# Minibinder mutations against a DUF7700 protein

The target is a DUF7700 domain-containing protein from a Gammaproteobacteria bacterium, and the sequence here may be just one domain of it. The binding site combines a helical surface with a loop and strand residues. The binder is an 81-residue minibinder.

Target sequence: MPADTTTLDMIEAGDLLFAVEYRHVGSEEGPSVHVFGEIDGTQEEILRFDCFNKAPHYHYGFSYIDQPAIPIDTTAVGDPLEWVCGRIQKRLPEMLTKAGAPMLSASCDPERLEEVAVTLEKRAHELTLDSS

Starting binder: MSKLEKAIKEFSEKIKDIENPKEAYKLFISFIFKLSPNPKMSEKDFLELLAEAHEIVKNNKSEEEIRKFAKKLLEYAESLQ

The predicted pose of the binder on its target:
């Protein structure tokens, strides 16, 4: 799905763009963290992490039809946002490769991803507080 | 006892009484996520184990297949120590 990104504040890292927004979907709510990259001239959502309060999960969006939602087990990890930001910081290149975007994976800078992860978590917390 | 040793013990005890693929899936996912911060666990392994856990419930696998996968997970977790 091409996203309407004109309303989201984007954070750049190499060839990637990151955004966070607070969503209300049915009876669930929470921050959604988006990872975008350009594939064949088109901006694509490669990953989306829905850190919702009831059933948090994430998607590999690039090949969505064959990539079902992966639930995030809060019993095991506690705060899904914290787990997600840790994945972005330490595992994103492997996740991008699995998502079918190896060229985007090659553009990742570990120090920049750490900065991005900290910024995303801070923004997500601010959005969550503003929505209380 | 380390967090990994505790996770192994809890999973091992809880899985003993599970015969239902839906219940087994919940335990498998929880255990795999508890392993996920370990630096020795690659993203490839994480995703493959999650996919195999999902196949247990998707294909309504037998108790024998549940036990085989539980053994595989325990052996994998031991290898992370």

The site's helical part includes target Thr75, Ala76, Val77, Trp83, Arg87, Arg91, Glu94, Met95 and Lys98. The loop runs from Ile70 to Asp73, and the strand residues are Tyr58 and Tyr60. The binder faces them with helices 2 and 3 and the loop between these helices.

Every structure, and every gain, loss or tie, is a computational estimate rather than a measurement. Each mutant is made from the incumbent, the best binder so far, and compared with it.

## Lys34Ala

Lys34Ala is predicted to bind about as tightly as the starting design, which remains the incumbent. In helix 2, the lysine rests against target Ala76, whereas alanine only grazes it. This small contact apparently contributes little.

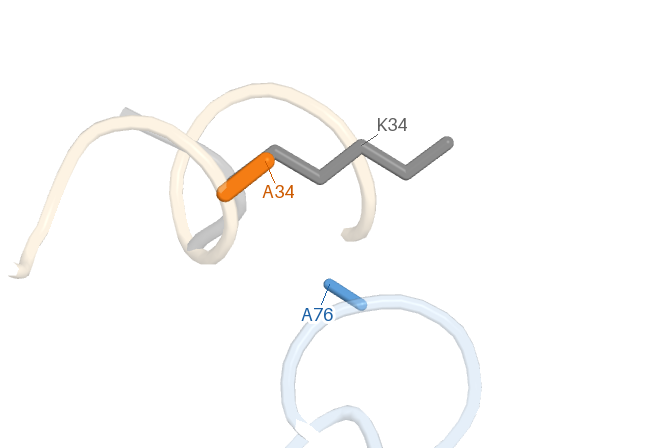
Lys34Ala beside target Ala76, with the old side chain gray, the new one orange and target residues blue, as in all close-ups. Throughout, dashed lines are the polar contacts of just the one model drawn; the discussion ignores those that don't recur across predictions.

## Glu43Pro

The Glu43Pro mutant underperforms in silico and is dropped. Glu43, in helix 3, forms a salt bridge with target Arg87 and a backbone hydrogen bond to Glu94. It also lies against Met95 and Glu94, despite sharing the latter's charge. The mutant has no reliable modelled pose, plausibly because proline lacks both the carboxylate and a backbone NH.

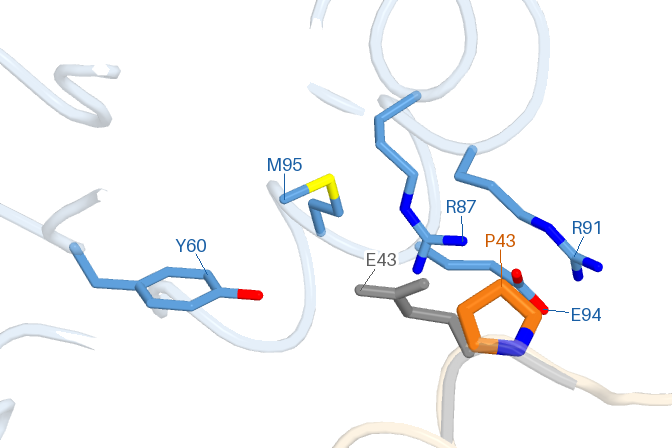
Glu43Pro overlaid on the incumbent's pose, with target Arg87, Glu94 and Met95.

## Leu50Lys

With Leu50Lys, the binder is predicted to bind more weakly, so leucine stays. This helix 3 residue only brushes target Tyr58 and Ile70, yet the lysine mutant cannot be placed with confidence. A charge may be costly beside these largely nonpolar side chains.

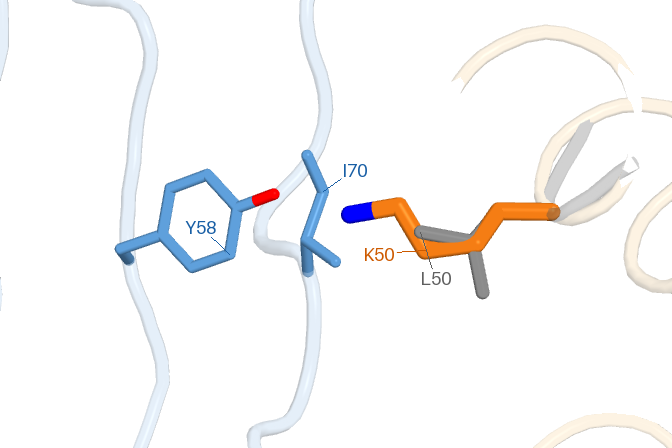
Leu50Lys overlaid on the incumbent's pose, with target Tyr58 and Ile70.

## Leu50Tyr

Leu50Tyr performs on a par with the incumbent in silico and is not adopted. The ring sits against target Ile70 and Pro71, a fuller contact than leucine makes. Position 50 seems to accept a large uncharged residue without rewarding the extra packing.

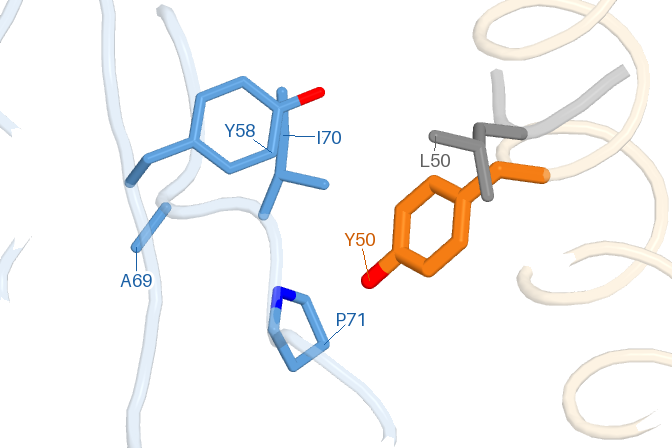
Leu50Tyr with target Tyr58, Ile70 and Pro71.

## Phe33Tyr

Phe33Tyr is predicted to bind more weakly and is set aside. From helix 2, Phe33 nestles among target Ile72, Asp73, Val77 and Trp83. Tyrosine adds only a hydroxyl, but its binding mode is uncertain. The mostly hydrophobic pocket may lack room or a partner for that group.

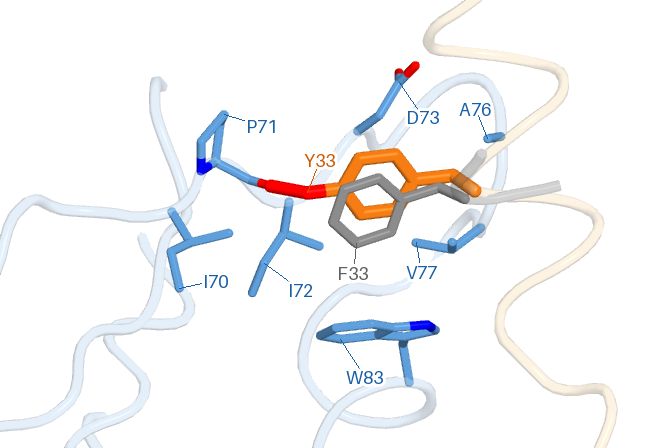
Phe33Tyr with target Ile72, Asp73, Val77 and Trp83.

## Phe33Ile

In silico, Phe33Ile underperforms the incumbent, which keeps its phenylalanine. Isoleucine is hydrophobic, yet no dependable pose emerges. Its shorter, branched side chain probably cannot span the space between target Ile72, Val77 and Trp83 as the flat ring does, suggesting that shape matters here too.

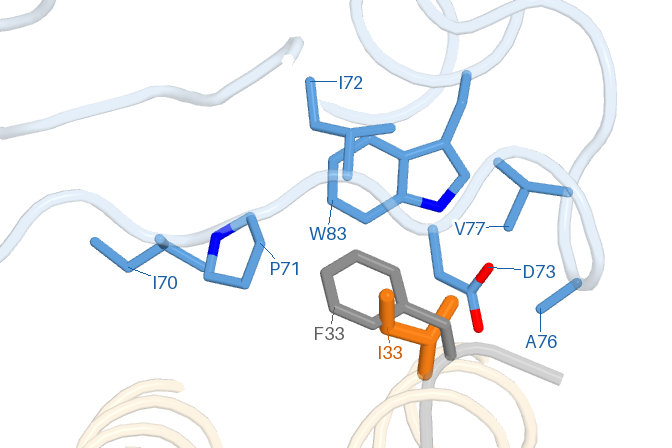
Phe33Ile with target Ile72, Val77 and Trp83.

## Ser30Thr

The Ser30Thr mutant is predicted to bind more tightly and becomes the incumbent. Ser30, in helix 2, hydrogen-bonds to target Asp73. Threonine keeps that bond and also packs against Thr75 and Ala76. The likely benefit is a methyl group that adds contact without sacrificing the hydroxyl.

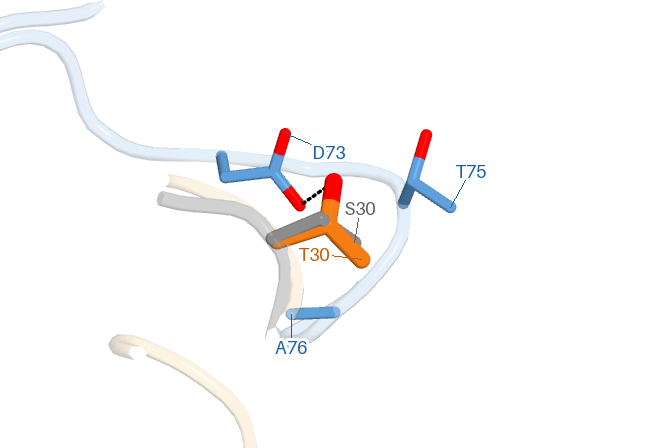
Ser30Thr with target Asp73, Thr75 and Ala76.

## Asn59Lys

Asn59Lys outperforms the incumbent in silico and is carried forward with Thr30. Neither asparagine nor lysine at this helix 3 position touches the target consistently, so contacts do not explain the gain. An effect on the helix or on overall charge is conceivable.

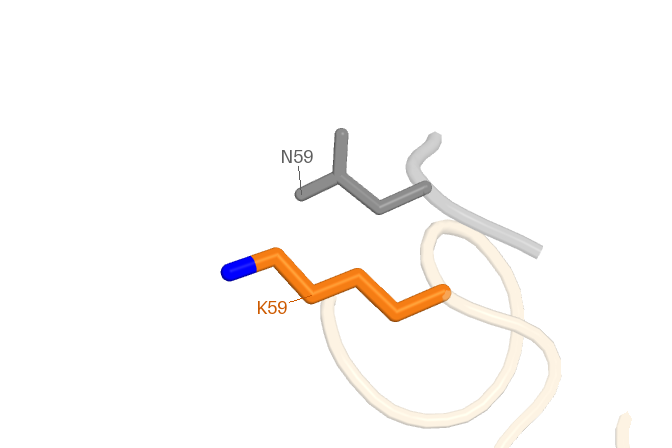
Asn59Lys, with no target residue near enough to be drawn.

## Phe46Glu

Phe46Glu is predicted to bind far more weakly and is discarded. In helix 3, Phe46 lies against target Trp83 and Arg87, and an aromatic face suits both an indole and an arginine side chain. Glutamate could in principle pair with the arginine, but the mutant finds no convincing pose. Charge appears to be a poor substitute for the ring's packing.

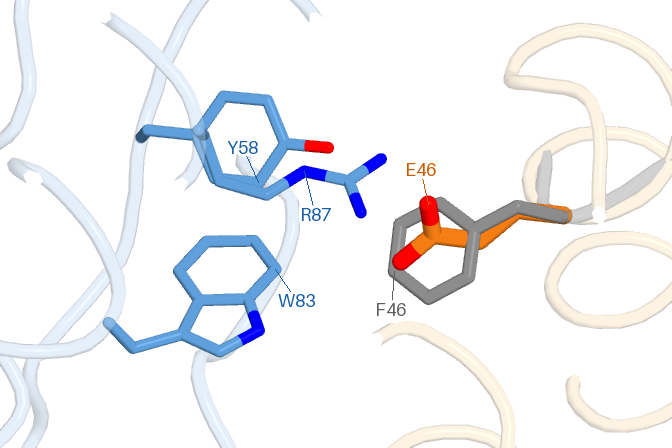
Phe46Glu overlaid on the incumbent's pose, with target Tyr58, Trp83 and Arg87.

## Phe33Val and Leu47Arg

Together, Phe33Val and Leu47Arg underperform by a wide margin in silico, and neither is kept. In the incumbent, Phe33 fills its pocket and Leu47, in helix 3, leans on target Tyr60. The mutant's placement is unresolved. Valine probably underfills the pocket, while arginine brings charge to a nonpolar contact, but their effects cannot be separated.

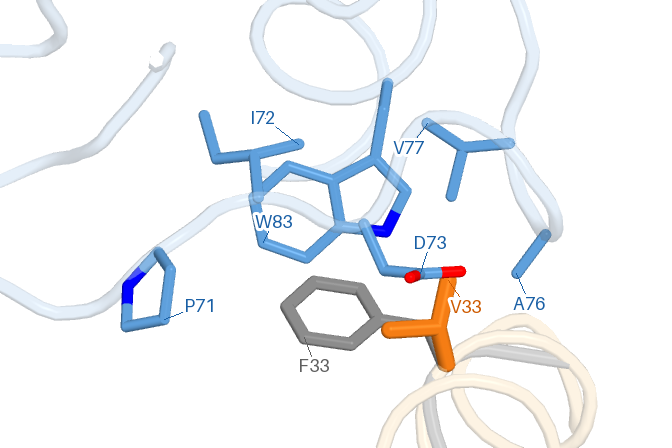
Phe33Val overlaid on the incumbent's pose, with target Ile72, Val77 and Trp83.

## Thr30Ser and Phe33Trp

The mutant combining Thr30Ser and Phe33Trp is predicted to bind much more weakly, leaving the incumbent unchanged. It has no trustworthy pose. Serine gives up the methyl group associated with packing on target Thr75 and Ala76, and tryptophan may be too bulky for the pocket beside Trp83. Since earlier designs dock with Ser30, tryptophan is the likelier disruptor, though it is not tested alone.

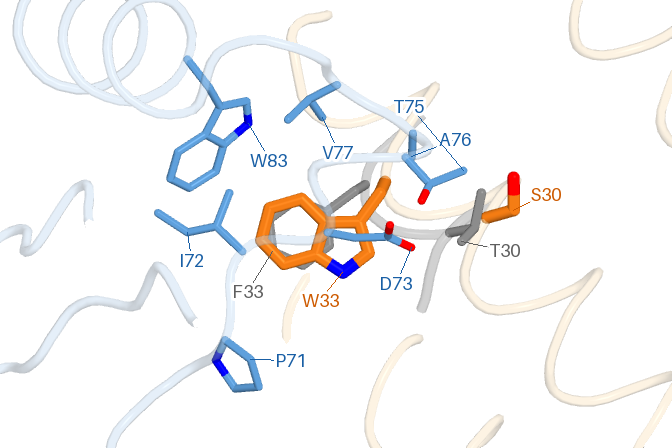
Thr30Ser and Phe33Trp with target Asp73, Thr75, Ala76, Val77 and Trp83.

## Lys34Ile and Leu50Ile

Predicted binding is essentially unchanged by Lys34Ile with Leu50Ile, and the incumbent stands. Ile34 rests on target Ala76 as lysine does, while Ile50 loses leucine's faint touch on Ile70. Elsewhere, binder Ser36 gains a backbone hydrogen bond to target Arg91. The tie fits the earlier signs that both mutated positions tolerate some variation.

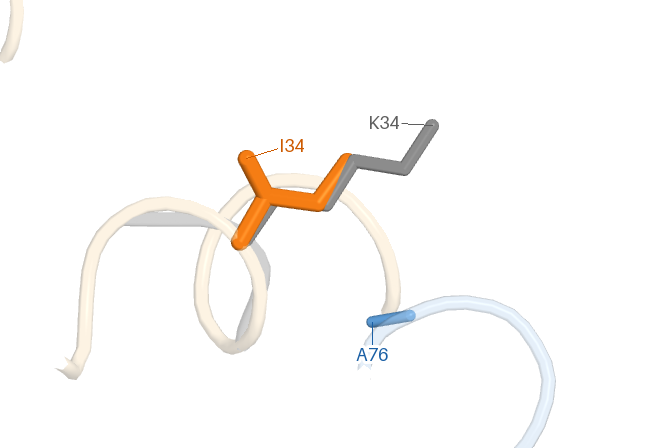
Lys34Ile beside target Ala76.

## Lys34Leu and Ser36Val

Lys34Leu with Ser36Val badly underperforms in silico, so both are dropped. In the incumbent, Lys34 contacts target Ala76, and Ser36, in helix 2, makes a hydrogen bond to Trp83 and a backbone one to Arg87. The mutant's pose is too uncertain to read. Given that position 34 accepts alanine and isoleucine, suspicion falls on valine, which replaces a hydroxyl with branched bulk, but no mutant isolates it.

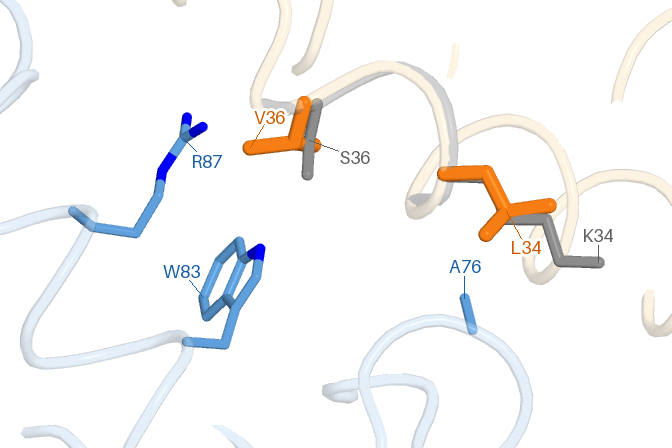
Lys34Leu and Ser36Val overlaid on the incumbent's pose, with target Ala76, Trp83 and Arg87.

## Ile29Asp and Glu43Asp

The pair Ile29Asp and Glu43Asp is predicted to bind far more weakly and is not retained. Ile29, in helix 2, packs against target Asp73, so aspartate there could bring like charges together. Glu43 by now hydrogen-bonds to target Tyr60 alongside its contacts with Arg87, Glu94 and Met95, and a shorter acid may not reach these partners. With no credible pose for the mutant, either mutation or both could be responsible.

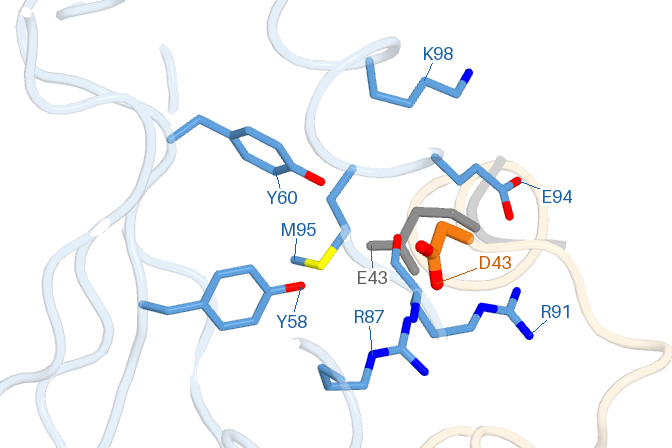
Glu43Asp overlaid on the incumbent's pose, with target Tyr60, Arg87, Glu94 and Met95.

## Pro37Tyr

With Pro37Tyr, the binder outperforms the incumbent in silico and takes its place. Pro37, at the end of helix 2, has no lasting contact with the target. Tyrosine reaches target Val77 and Trp83, which binder Phe33 also touches. The gain probably comes from covering more of this hydrophobic patch.

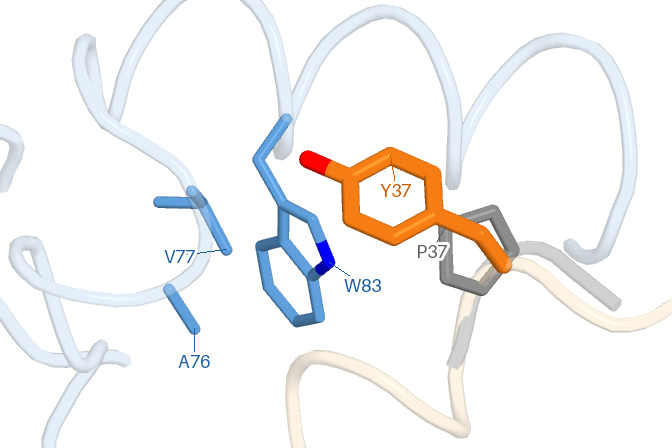
Pro37Tyr with target Ala76, Val77 and Trp83.

## Leu27Ile and Met41Ile

The double mutant Leu27Ile and Met41Ile is predicted to bind more tightly, and both mutations are kept. Position 27, in helix 2, makes no persistent target contact with either residue. Position 41, in the loop, holds its backbone hydrogen bond to target Arg91. These unchanged contacts do not account for the gain, and neither mutation can be credited alone.

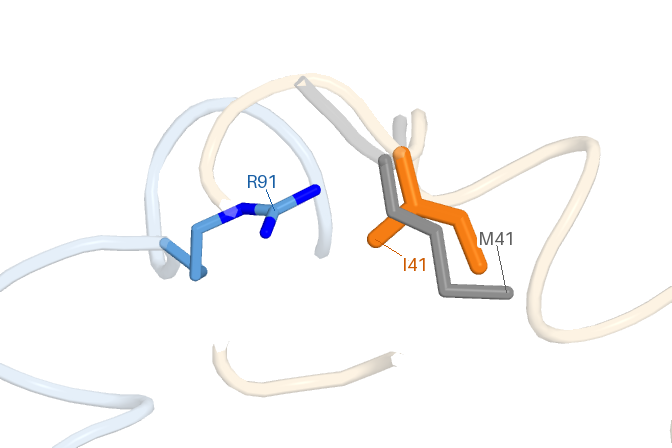
Met41Ile beside target Arg91.

## The resulting design

The best design overall carries Leu27Ile, Ser30Thr, Pro37Tyr, Met41Ile and Asn59Lys. It is predicted to bind far more tightly than the starting design, and its interface is modelled with confidence.

Final binder: MSKLEKAIKEFSEKIKDIENPKEAYKIFITFIFKLSYNPKISEKDFLELLAEAHEIVKKNKSEEEIRKFAKKLLEYAESLQ

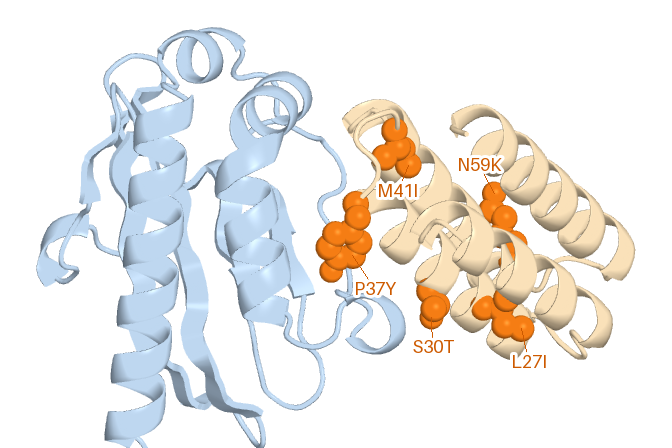
The final complex, with the target pale blue, the binder pale orange and side chains that differ from the start as orange spheres.

## What this target wants

The predictions favor an aromatic cluster around target Trp83. Binder Phe33 fills the pocket it forms with Pro71, Ile72, Asp73 and Val77, Tyr37 extends the cover over Val77 and Trp83, and Phe46 lies against Trp83 and Arg87. Position 33 appears to need phenylalanine, since every mutant replacing it fares worse.

Around this cluster, the models favor threonine at binder position 30, bonded to target Asp73 and packed against Thr75 and Ala76, and glutamate at 43, reaching target Arg87 and Tyr60. The binder's backbone at 41 bonds to target Arg91. Binder Ser36 and the nonpolar Ile29 and Leu47 seem worth keeping, though that evidence comes only from double mutants. Ile27, Ile41 and Lys59 belong to improved designs for reasons the contacts leave open.

Binder positions 34 and 50 allow some variation, with no predicted gain. The computed results argue against glutamate at 46, lysine at 50 and proline at 43, and more tentatively against charge at 29 or 47, valine at 36 and a shorter acid at 43.